The target is a helix-turn-helix transcriptional regulator from Bacillota: MTNKNNYGIIVLTKKEGLKTRMENRIKELRKPLGLSQHRLGKRSGVTRITINRIETENTVPTLKVANDIANTLGVCIYQVFDLDGTGRYKCLNCNCDNN

The starting binder is an antibody Fv: VH: QVQLVQSGAEVKKPGASVKVSCKASGYIDDDYTIHWVRQAPGQGLEWMGWIIPNHDVTKYAQNFQDRVTMTRDTSISTAYMELSRLRSDDTAVYYCARVKLSDEDPSERYWGQGTTVTVSS VL: DIVMSQSPSSLSASVGDRVTITCKSSQSLSSGGFGVDGVAWYQQKPGKSPKLLIYWASKRYSGVPDRFSGSGSGTDFTLTISSLQPEDFATYYCQQKVPSVTFGQGTKLEIK

Backbone model:
Amino acid sequence: MTNKNNYGIIVLTKKEGLKTRMENRIKELRKPLGLSQHRLGKRSGVTRITINRIETENTVPTLKVANDIANTLGVCIYQVFDLDGTGRYKCLNCNCDNN
Amino acid sequence: QVQLVQSGAEVKKPGASVKVSCKASGYIDDDYTIHWVRQAPGQGLEWMGWIIPNHDVTKYAQNFQDRVTMTRDTSISTAYMELSRLRSDDTAVYYCARVKLSDEDPSERYWGQGTTVTVSS
Amino acid sequence: DIVMSQSPSSLSASVGDRVTITCKSSQSLSSGGFGVDGVAWYQQKPGKSPKLLIYWASKRYSGVPDRFSGSGSGTDFTLTISSLQPEDFATYYCQQKVPSVTFGQGTKLEIK
């Protein structure tokens, strides 16, 4: 039985299709906003190394870290992290419209 | 060299909507943000929001959240800002500004010429 | 949202003067001290688009004369013009840009 958490703490997959990593758009959002990994880390309360590991999908962030990154970028957490595995970067159950 | 060319001046009645365009020419890159900033006569600069055109991600200033929509058409390198339910205090010059990250100047910024919107009853 | 409070609102000065304009944020912008992203200074002349002077609190934008300098961290930021020139009479704005963008209300620098 796979438990899926909208906050991205643990993503467990069946063999047939769920990813074992959480995709994200951190690079695609931070670069146009003029934020290096270092600066994003400092504003989010984590190291540059931790940002790089999350960005490259080598570590799934805690809920707190994921939320802090999204708040630093100024966008909804669903726009940053592929929390439902669909690649849409949208919350279908809430109204996360640009805050 | 990047140039941002905005659409022409507009006169509107209260309650109407206005849509201002901002076309980039001369230089295209993948990593930029378009900001919208307005300035009422004799007043300071007021940020309205930004869009990341390549990813269609927007952030709106809190006091414009329910009236502003920012869109784009990347095929013609154009960003749009639409403000609805206009009031007389929306009379202002509206600017678009492009920000990009580069190795030499990571805060590079270009501004459009401004679009005057007049809202009169 | 973070409020940026500039002082003074206006300032009269003579060519050759040293002037300092300050900007205070309602929350700490301490993303690690000097060179902090998100703080910028703009110059605007009547009828013209704003021009970027300083970014990351202290870095001069390309083509900006050496007489312009920026400093600060945390909540307190300054723009200094070391020897005022005739072309420097303008309105100056501070800005922060993360998580959202806010401008200070502006400082009008006038000739005495």
């Amino acid at each position: 039985m796979t438990n899926k958490n909208n906050y991205g703490i643990i993503v467990l997959t069946k063999k047939e299709g769920l990813k074992t990593r959480m995709e994200n758009r951190i690079k695609e959002l931070r670069k146009p906003l003029g934020l290096s990994q270092h600066r994003l880390g400092k504003r989010s309360g984590v190291t540059r190394i931790t940002i790089n590991r999350i960005e490259t999908e080598n570590t799934v962030p805690t809920l707190k870290v994921a939320n802090d990154i999204a708040n630093t970028l100024g966008v909804c957490i669903y726009q940053v992290f592929d929390l439902d595995g669909t690649g849409r970067y949208k919350c279908l159950n809430c109204n996360c419209d640009n805050n | 060299q990047v140039q941002l060319v905005q659409s022409g001046a507009e006169v509107k009645k209260p309650g109407a909507s206005v849509k201002v365009s901002c076309k980039a020419s001369g230089y295209i890159d993948d990593d930029y943000t378009i900001h919208w900033v307005r300035q009422a006569p004799g007043q300071g600069l007021e940020w309205m929001g930004w869009i990341i055109p390549n990813h269609d991600v927007t952030k709106y200033a809190q006091n414009f959240q329910d009236r502003v929509t920012m869109t784009r058409d990347t095929s013609i390198s154009t960003a749009y800002m639409e403000l609805s339910r206009l009031r007389s205090d929306d009379t202002a010059v509206y600017y678009c500004a492009r920000v990009k990250l580069s190795d030499e100047d990571p805060s590079e910024r270009y501004w459009g010429q401004g679009t005057t919107v007049t809202v009169s009853s | 949202d973070i409020v940026m409070s500039q002082s003074p609102s206006s300032l009269s000065a003579s060519v050759g003067d040293r002037v300092t304009i300050t900007c205070k944020s309602s929350q700490s912008l301490s993303s690690g001290g000097f060179g902090v992203d998100g703080v910028a200074w703009y110059q605007q002349k009547p009828g013209k688009s704003p021009k970027l002077l300083i970014y990351w609190a202290s870095k001069r934008y390309s083509g900006v004369p050496d007489r312009f300098s920026g400093s600060g961290s945390g909540t307190d930021f300054t723009l200094t013009i070391s020897s005022l020139q005739p072309e420097d009479f303008a309105t100056y704005y501070c800005q922060q840009k993360v998580p959202s963008v806010t401008f200070g209300q502006g400082t009008k620098l006038e000739i005495k």

The site has a hydrophobic patch, formed by target L29, P32, L33 and V75, and a basic helix carrying R39 and R43. The heavy chain covers the patch, largely with CDR-H2, while the light chain faces the arginines. Residues are numbered sequentially along each chain, not by an antibody scheme.

All structures and binding effects here are computed predictions, not experimental findings. Each variant is built on the best design so far, beginning with the starting Fv, and its mutations carry forward only if it ranks higher.

## Light-chain D37Y

Light-chain D37, in CDR-L1, rests against target R39 and forms salt bridges with R39 and R43. With D37Y, the binder is a weaker predicted hit than the starting design.

The variant has no reliable pose, so its contacts are unknown. In this background, trading a compact charge partner for a bulky ring probably suits the arginines poorly.

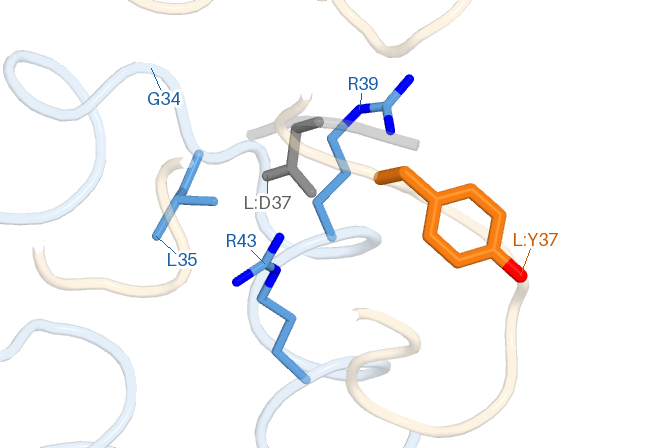
Light-chain D37Y laid onto the earlier pose, with the old side chain in gray, the new one in orange and target G34, L35, R39 and R43 in blue. The close-ups each come from a single predicted structure, whose polar contacts are dashed; the text follows the consensus of the predictions, so the two can differ.

## Heavy-chain H55K and light-chain G32E

Heavy-chain H55, in CDR-H2, lies against target E28, while light-chain G32, in CDR-L1, makes no lasting contact. Predicted affinity with H55K and G32E is badly compromised.

No trustworthy complex emerges. Lysine might seem a natural partner for E28, but target R25 is also nearby and could repel it. Either mutation could be responsible for the loss.

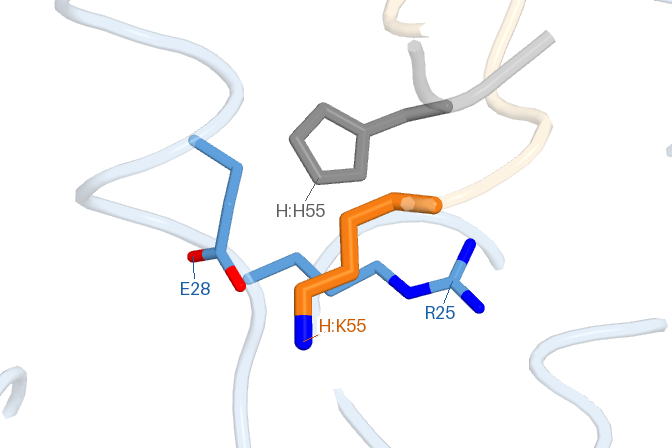
Heavy-chain H55K with target R25 and E28.

## Heavy-chain W50R

Heavy-chain W50, in CDR-H2, covers target L33 and V75. In the prediction, W50R seems to hurt binding severely.

The binder can no longer be placed with confidence. Tryptophan offers these hydrophobic residues a broad, flat surface, and arginine probably gives up that fit while bringing a charge into a place where it is costly to bury.

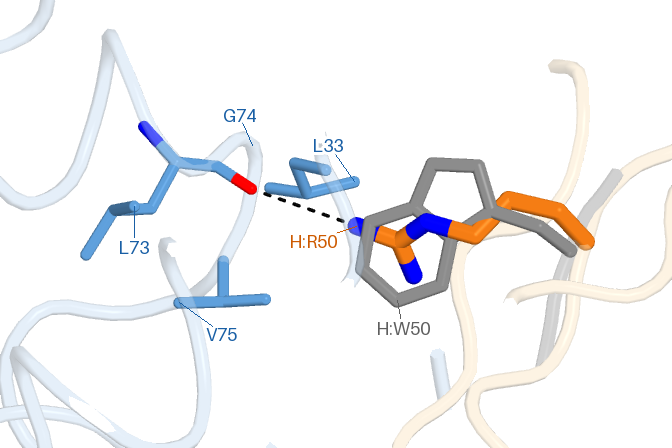
Heavy-chain W50R with target L33, L73, G74 and V75.

## Heavy-chain I52L

Heavy-chain I52, also in CDR-H2, nestles against target L29 and P32. It would seem that I52L leaves predicted affinity far lower.

There is no dependable pose to inspect. Leucine matches isoleucine in size and greasiness but branches one carbon farther from the backbone, which suggests that this spot selects for shape as well as hydrophobicity.

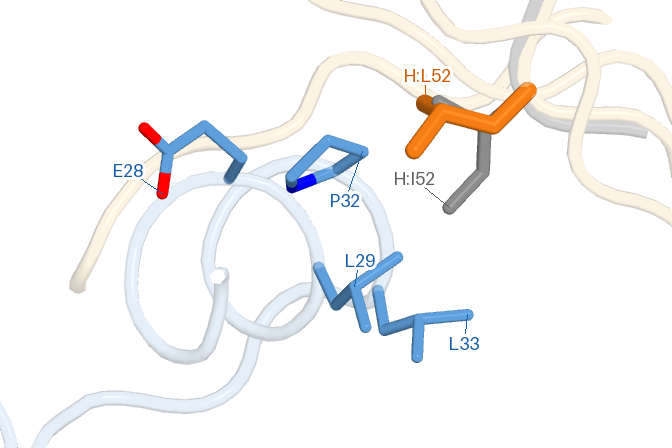
Heavy-chain I52L laid onto the earlier pose, with target E28, L29, P32 and L33.

## Heavy-chain T58I

Heavy-chain T58, in CDR-H2, hydrogen bonds to N98 in the target's tail. The binder bearing T58I is predicted to engage the target about as tightly as the best design so far, and the mutation is not kept.

Isoleucine finds no steady partner, and the salt bridge from light-chain D37 to target R43 also disappears. Neither that bridge nor the threonine's hydrogen bond appears essential.

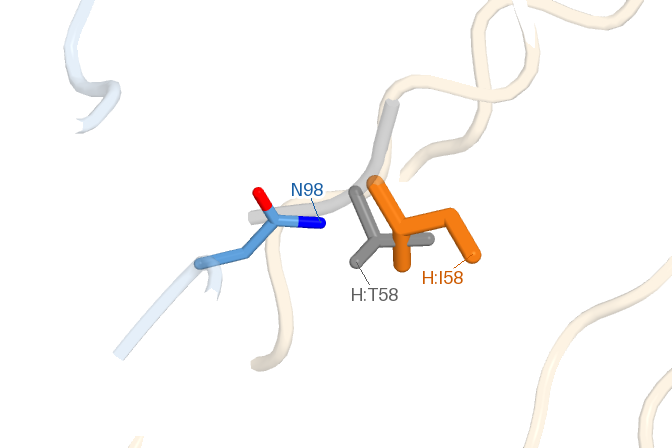
Heavy-chain T58I with target N98.

## Heavy-chain H55R

This time heavy-chain H55, the neighbor of target E28, changes alone. The H55R binder is a much weaker predicted hit than the best design so far.

Its pose is uncertain, but the loss echoes the lysine variant. A long, positive side chain seems unwelcome here despite the nearby glutamate, perhaps because of crowding or repulsion from target R25.

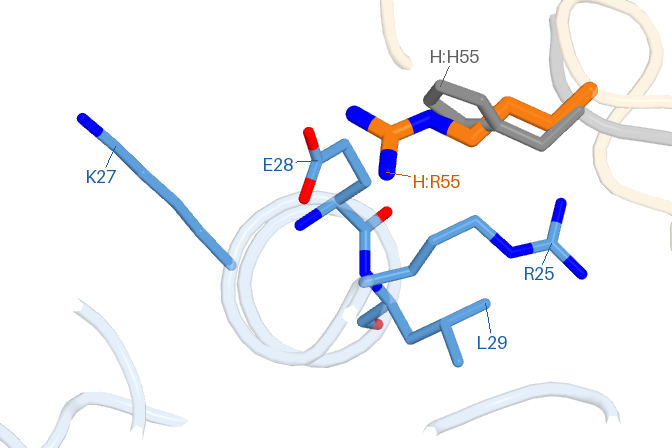
Heavy-chain H55R laid onto the earlier pose, with target R25, K27, E28 and L29.

## Light-chain V36W

Light-chain V36, in CDR-L1, only grazes target R43. With V36W, predicted affinity is essentially unaltered, so valine stays.

Tryptophan also just brushes R43, while elsewhere heavy-chain L101 settles against target G34. The large ring probably has room at this edge of the interface but little to grip.

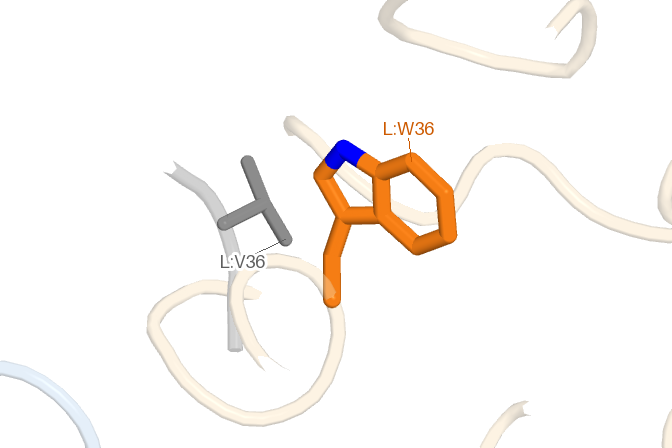
Light-chain V36W, with the old binder laid onto the new pose and no target residue close enough to draw.

## Heavy-chain T58P

Proline now replaces heavy-chain T58, the hydrogen-bond partner of target N98. T58P seems to do serious harm to modelled binding.

No convincing pose is found. Isoleucine loses the same hydrogen bond without penalty, so the likelier cause is the backbone: proline restricts its angles and removes an amide hydrogen, which could distort CDR-H2.

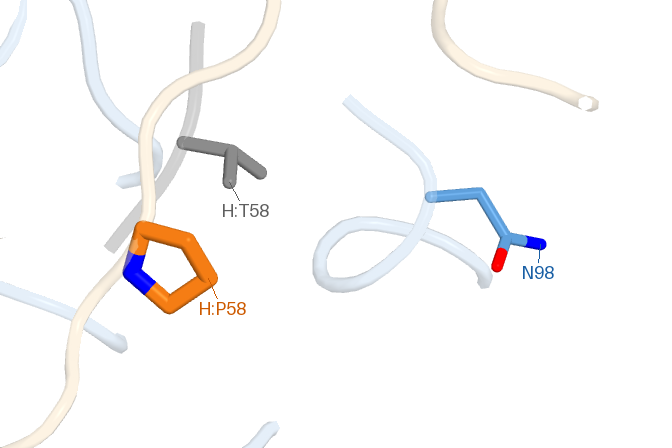
Heavy-chain T58P with target N98.

## Heavy-chain Y32L and W50Y

Heavy-chain Y32, in CDR-H1, lightly touches target P32, and heavy-chain W50 lies over target L33 and V75. Together, Y32L and W50Y appear to leave computed affinity much lower.

The new contacts cannot be read reliably. Both mutations shrink an aromatic side chain, and tyrosine may cover the hydrophobic patch less fully than tryptophan, but this variant cannot separate their effects.

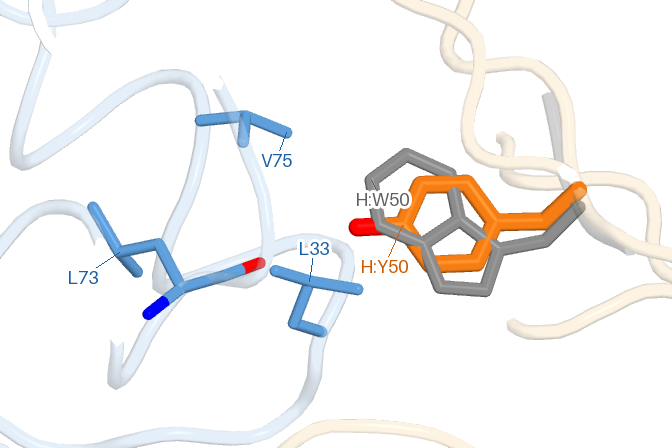
Heavy-chain W50Y laid onto the earlier pose, with target L33, L73 and V75.

## Light-chain D37I

Light-chain D37, which pairs with target R39 and R43, becomes isoleucine. The D37I binder is expected to hold the target far less tightly than the best design so far.

Again the pose is unresolved. Losing the negative charge may matter in this background, and isoleucine's branch next to the backbone may also sit awkwardly in the loop.

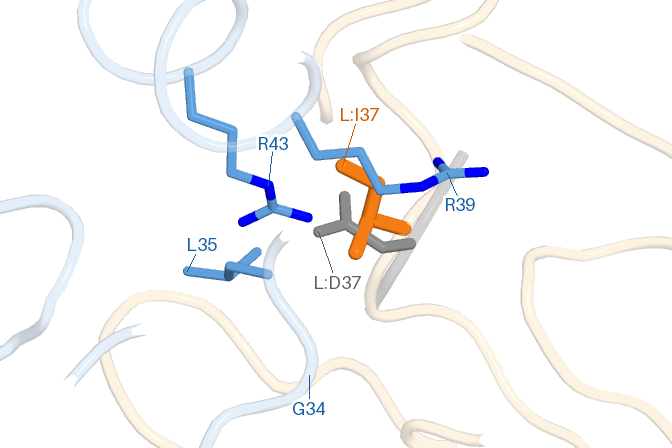
Light-chain D37I laid onto the earlier pose, with target G34, L35, R39 and R43.

## Heavy-chain L101F

Heavy-chain L101, in CDR-H3, makes only glancing contact with target K31 and G34. L101F gives a far stronger predicted hit and becomes the best design so far.

Phenylalanine presses against target P32, L33 and G34, where a helix gives way to a loop. Its flat ring probably suits the proline and the exposed glycine backbone, covering a surface that leucine hardly reaches.

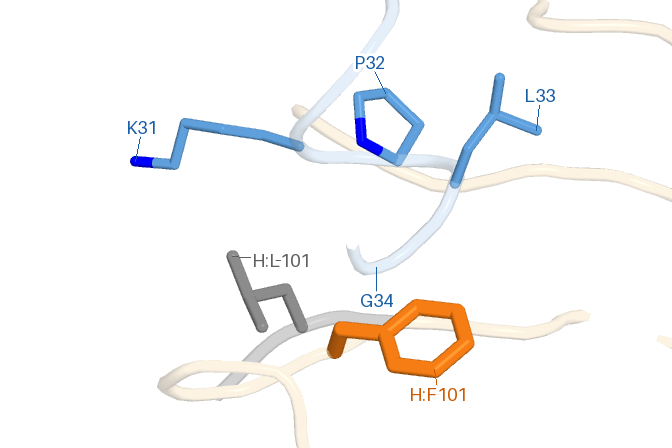
Heavy-chain L101F with target K31, P32, L33 and G34.

## Light-chain V36D and W56Q

In the L101F design, light-chain V36 has no steady contact, and light-chain W56, in CDR-L2, leans on target R39. Predicted affinity with V36D and W56Q is improved, and both carry forward.

D36 forms a salt bridge with R39, Q56 only skims that arginine, and light-chain F34 gains contact with target H38. Charge pairing may serve R39 better than the tryptophan did, although neither mutation can be credited alone.

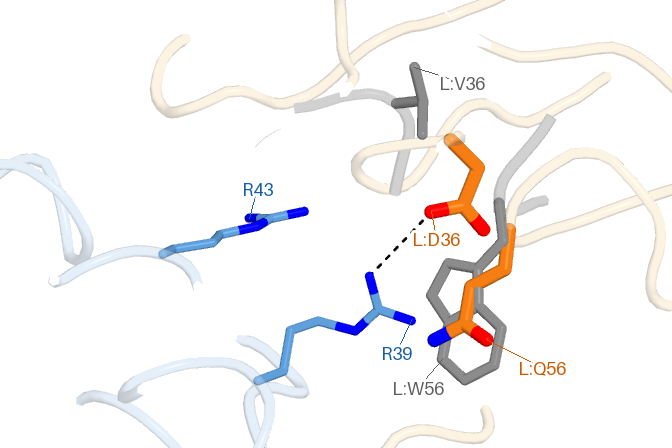
Light-chain V36D and W56Q with target R39 and R43.

## Heavy-chain V99Y

Heavy-chain V99, at the start of CDR-H3, just reaches target P32. V99Y seems to hurt predicted binding and is dropped.

Tyrosine touches P32 just as faintly, so the contacts do not explain the loss. The larger ring might crowd the base of the antibody's own loop.

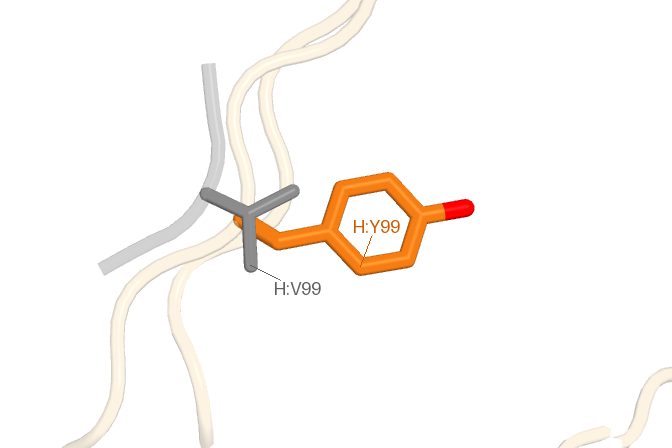
Heavy-chain V99Y, with no target residue close enough to draw.

## Heavy-chain Y32K

Heavy-chain Y32 still has only marginal contact with target P32. It would seem that Y32K leaves modelled affinity far below that of the best design so far.

Lysine keeps the faint contact, but backbone hydrogen bonds vanish elsewhere, between heavy-chain H55 and target R25 and between heavy-chain K59 and target G74. The tyrosine may therefore help hold the binding loops in position.

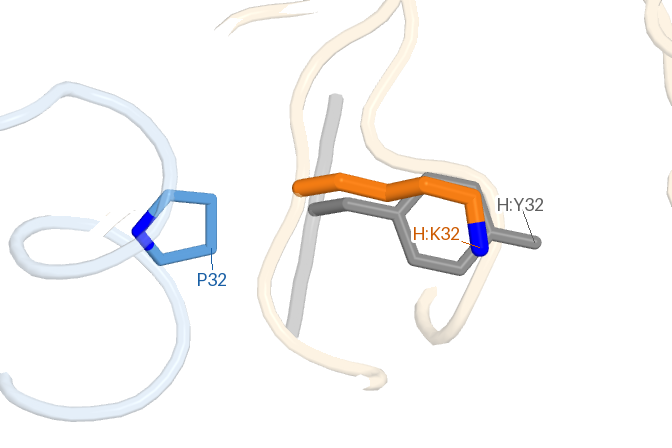
Heavy-chain Y32K with target P32.

## Light-chain D37L

With light-chain D36 now paired to target R39, neighboring D37 lies against target R43 and forms a salt bridge with it. The D37L binder is predicted to engage about as tightly as the best design so far, which stays unchanged.

Leucine rests on R39, and light-chain F34 loses its contact with target H38. An acid at 37 thus seems dispensable here. D36 may supply the needed charge, or leucine may fit better than tyrosine and isoleucine; both the background and the side chain differ from those earlier variants.

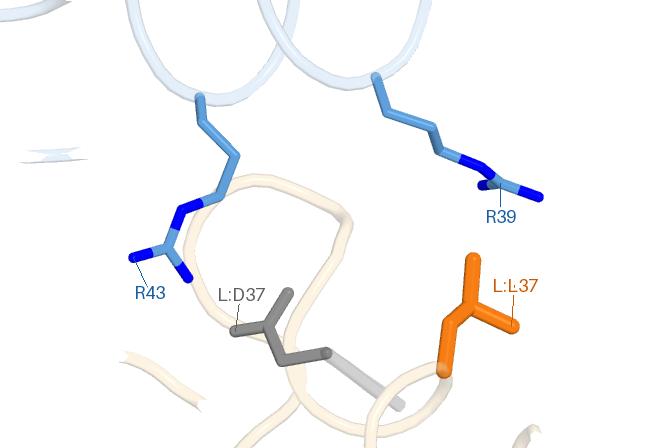
Light-chain D37L with target R39 and R43.

## Heavy-chain D31Q and light-chain Q56Y

Heavy-chain D31, in CDR-H1, sits against target P32 at this stage, and light-chain Q56 brushes target R39. With D31Q and Q56Y, computed affinity is about the same, and neither is kept.

Q31 lies along target K31, and Y56 restores aromatic packing against R39. Both positions may be tolerant, or a gain at one may cancel a loss at the other.

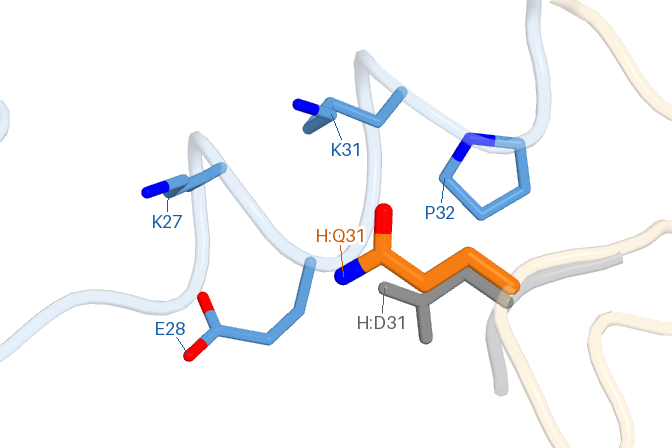
Heavy-chain D31Q with target K27, E28, K31 and P32.

## Heavy-chain Y32W

Heavy-chain Y32, on the fringe of target P32, is exchanged for a larger aromatic. Y32W seems to hurt predicted binding sharply.

Tryptophan still scarcely meets P32, but CDR-H3 contacts shift. Heavy-chain F101 leaves P32 and gains a backbone hydrogen bond with target G34. Heavy-chain E104 lets go of target S36, while heavy-chain D103 picks up S36 and R39. As with lysine, the effects appear elsewhere, supporting a structural role for tyrosine.

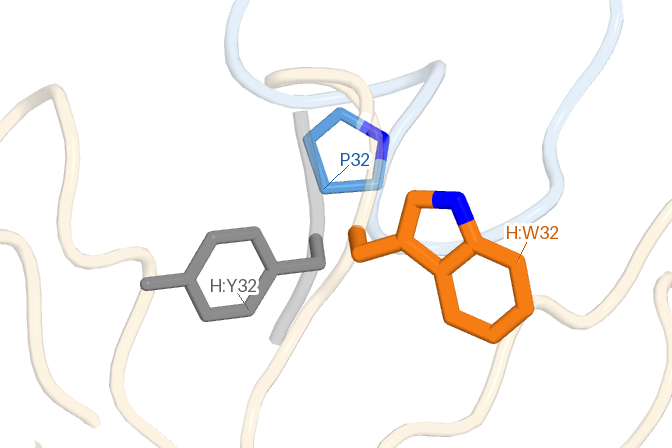
Heavy-chain Y32W with target P32.

## Heavy-chain H55V

Heavy-chain H55 contacts target E28 and makes a backbone hydrogen bond to target R25. H55V appears to leave predicted affinity higher, and it is kept.

Valine preserves those interactions and also packs against R25. Elsewhere, heavy-chain D31 regains the salt bridge with target K31 that it has in the starting design, and heavy-chain I52 reaches target L33. A compact, neutral side chain probably fits against the stems of R25 and E28 better than long, positive ones do.

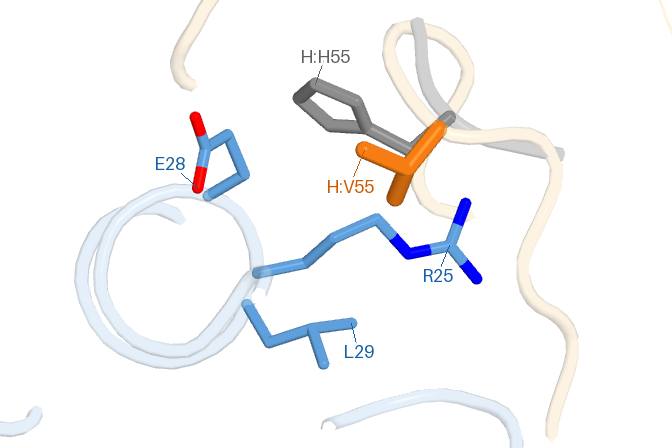
Heavy-chain H55V with target R25, E28 and L29.

## What this target wants

The best design overall carries heavy-chain H55V and L101F with light-chain V36D and W56Q. It has a confidently modelled interface and is predicted to bind far better than the start.

Its sequence is: VH: QVQLVQSGAEVKKPGASVKVSCKASGYIDDDYTIHWVRQAPGQGLEWMGWIIPNVDVTKYAQNFQDRVTMTRDTSISTAYMELSRLRSDDTAVYYCARVKFSDEDPSERYWGQGTTVTVSS VL: DIVMSQSPSSLSASVGDRVTITCKSSQSLSSGGFGDDGVAWYQQKPGKSPKLLIYQASKRYSGVPDRFSGSGSGTDFTLTISSLQPEDFATYYCQQKVPSVTFGQGTKLEIK

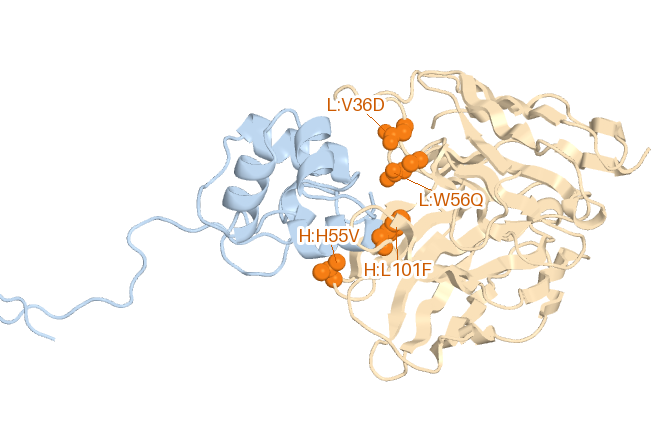
The final complex, with the target in pale blue, the binder in pale orange and side chains that differ from the start as orange spheres.

The predictions favor a closely fitted hydrophobic center over target L29, P32, L33 and V75. On the heavy chain, that means broad aromatics at W50 and F101, isoleucine's particular shape at 52 and a small nonpolar residue at 55. Heavy-chain V57 adds packing, and T33 and K59 hydrogen bond to the target backbone, though no variant tests these positions.

Around that center, the best modelled interface meets positive charges with acids: heavy-chain D31 pairs with target K31, and light-chain D36 and heavy-chain E104 pair with target R39. Their individual worth is not isolated, while the salt bridge to target R43 and the hydrogen bond from heavy-chain T58 look optional.

On the heavy chain, the predictions disfavor arginine at 50 or 55, proline at 58, tyrosine at 99 and every tested replacement of Y32, even though that residue hardly touches the target. At light-chain 37, they disfavor tyrosine and isoleucine, at least in the starting background.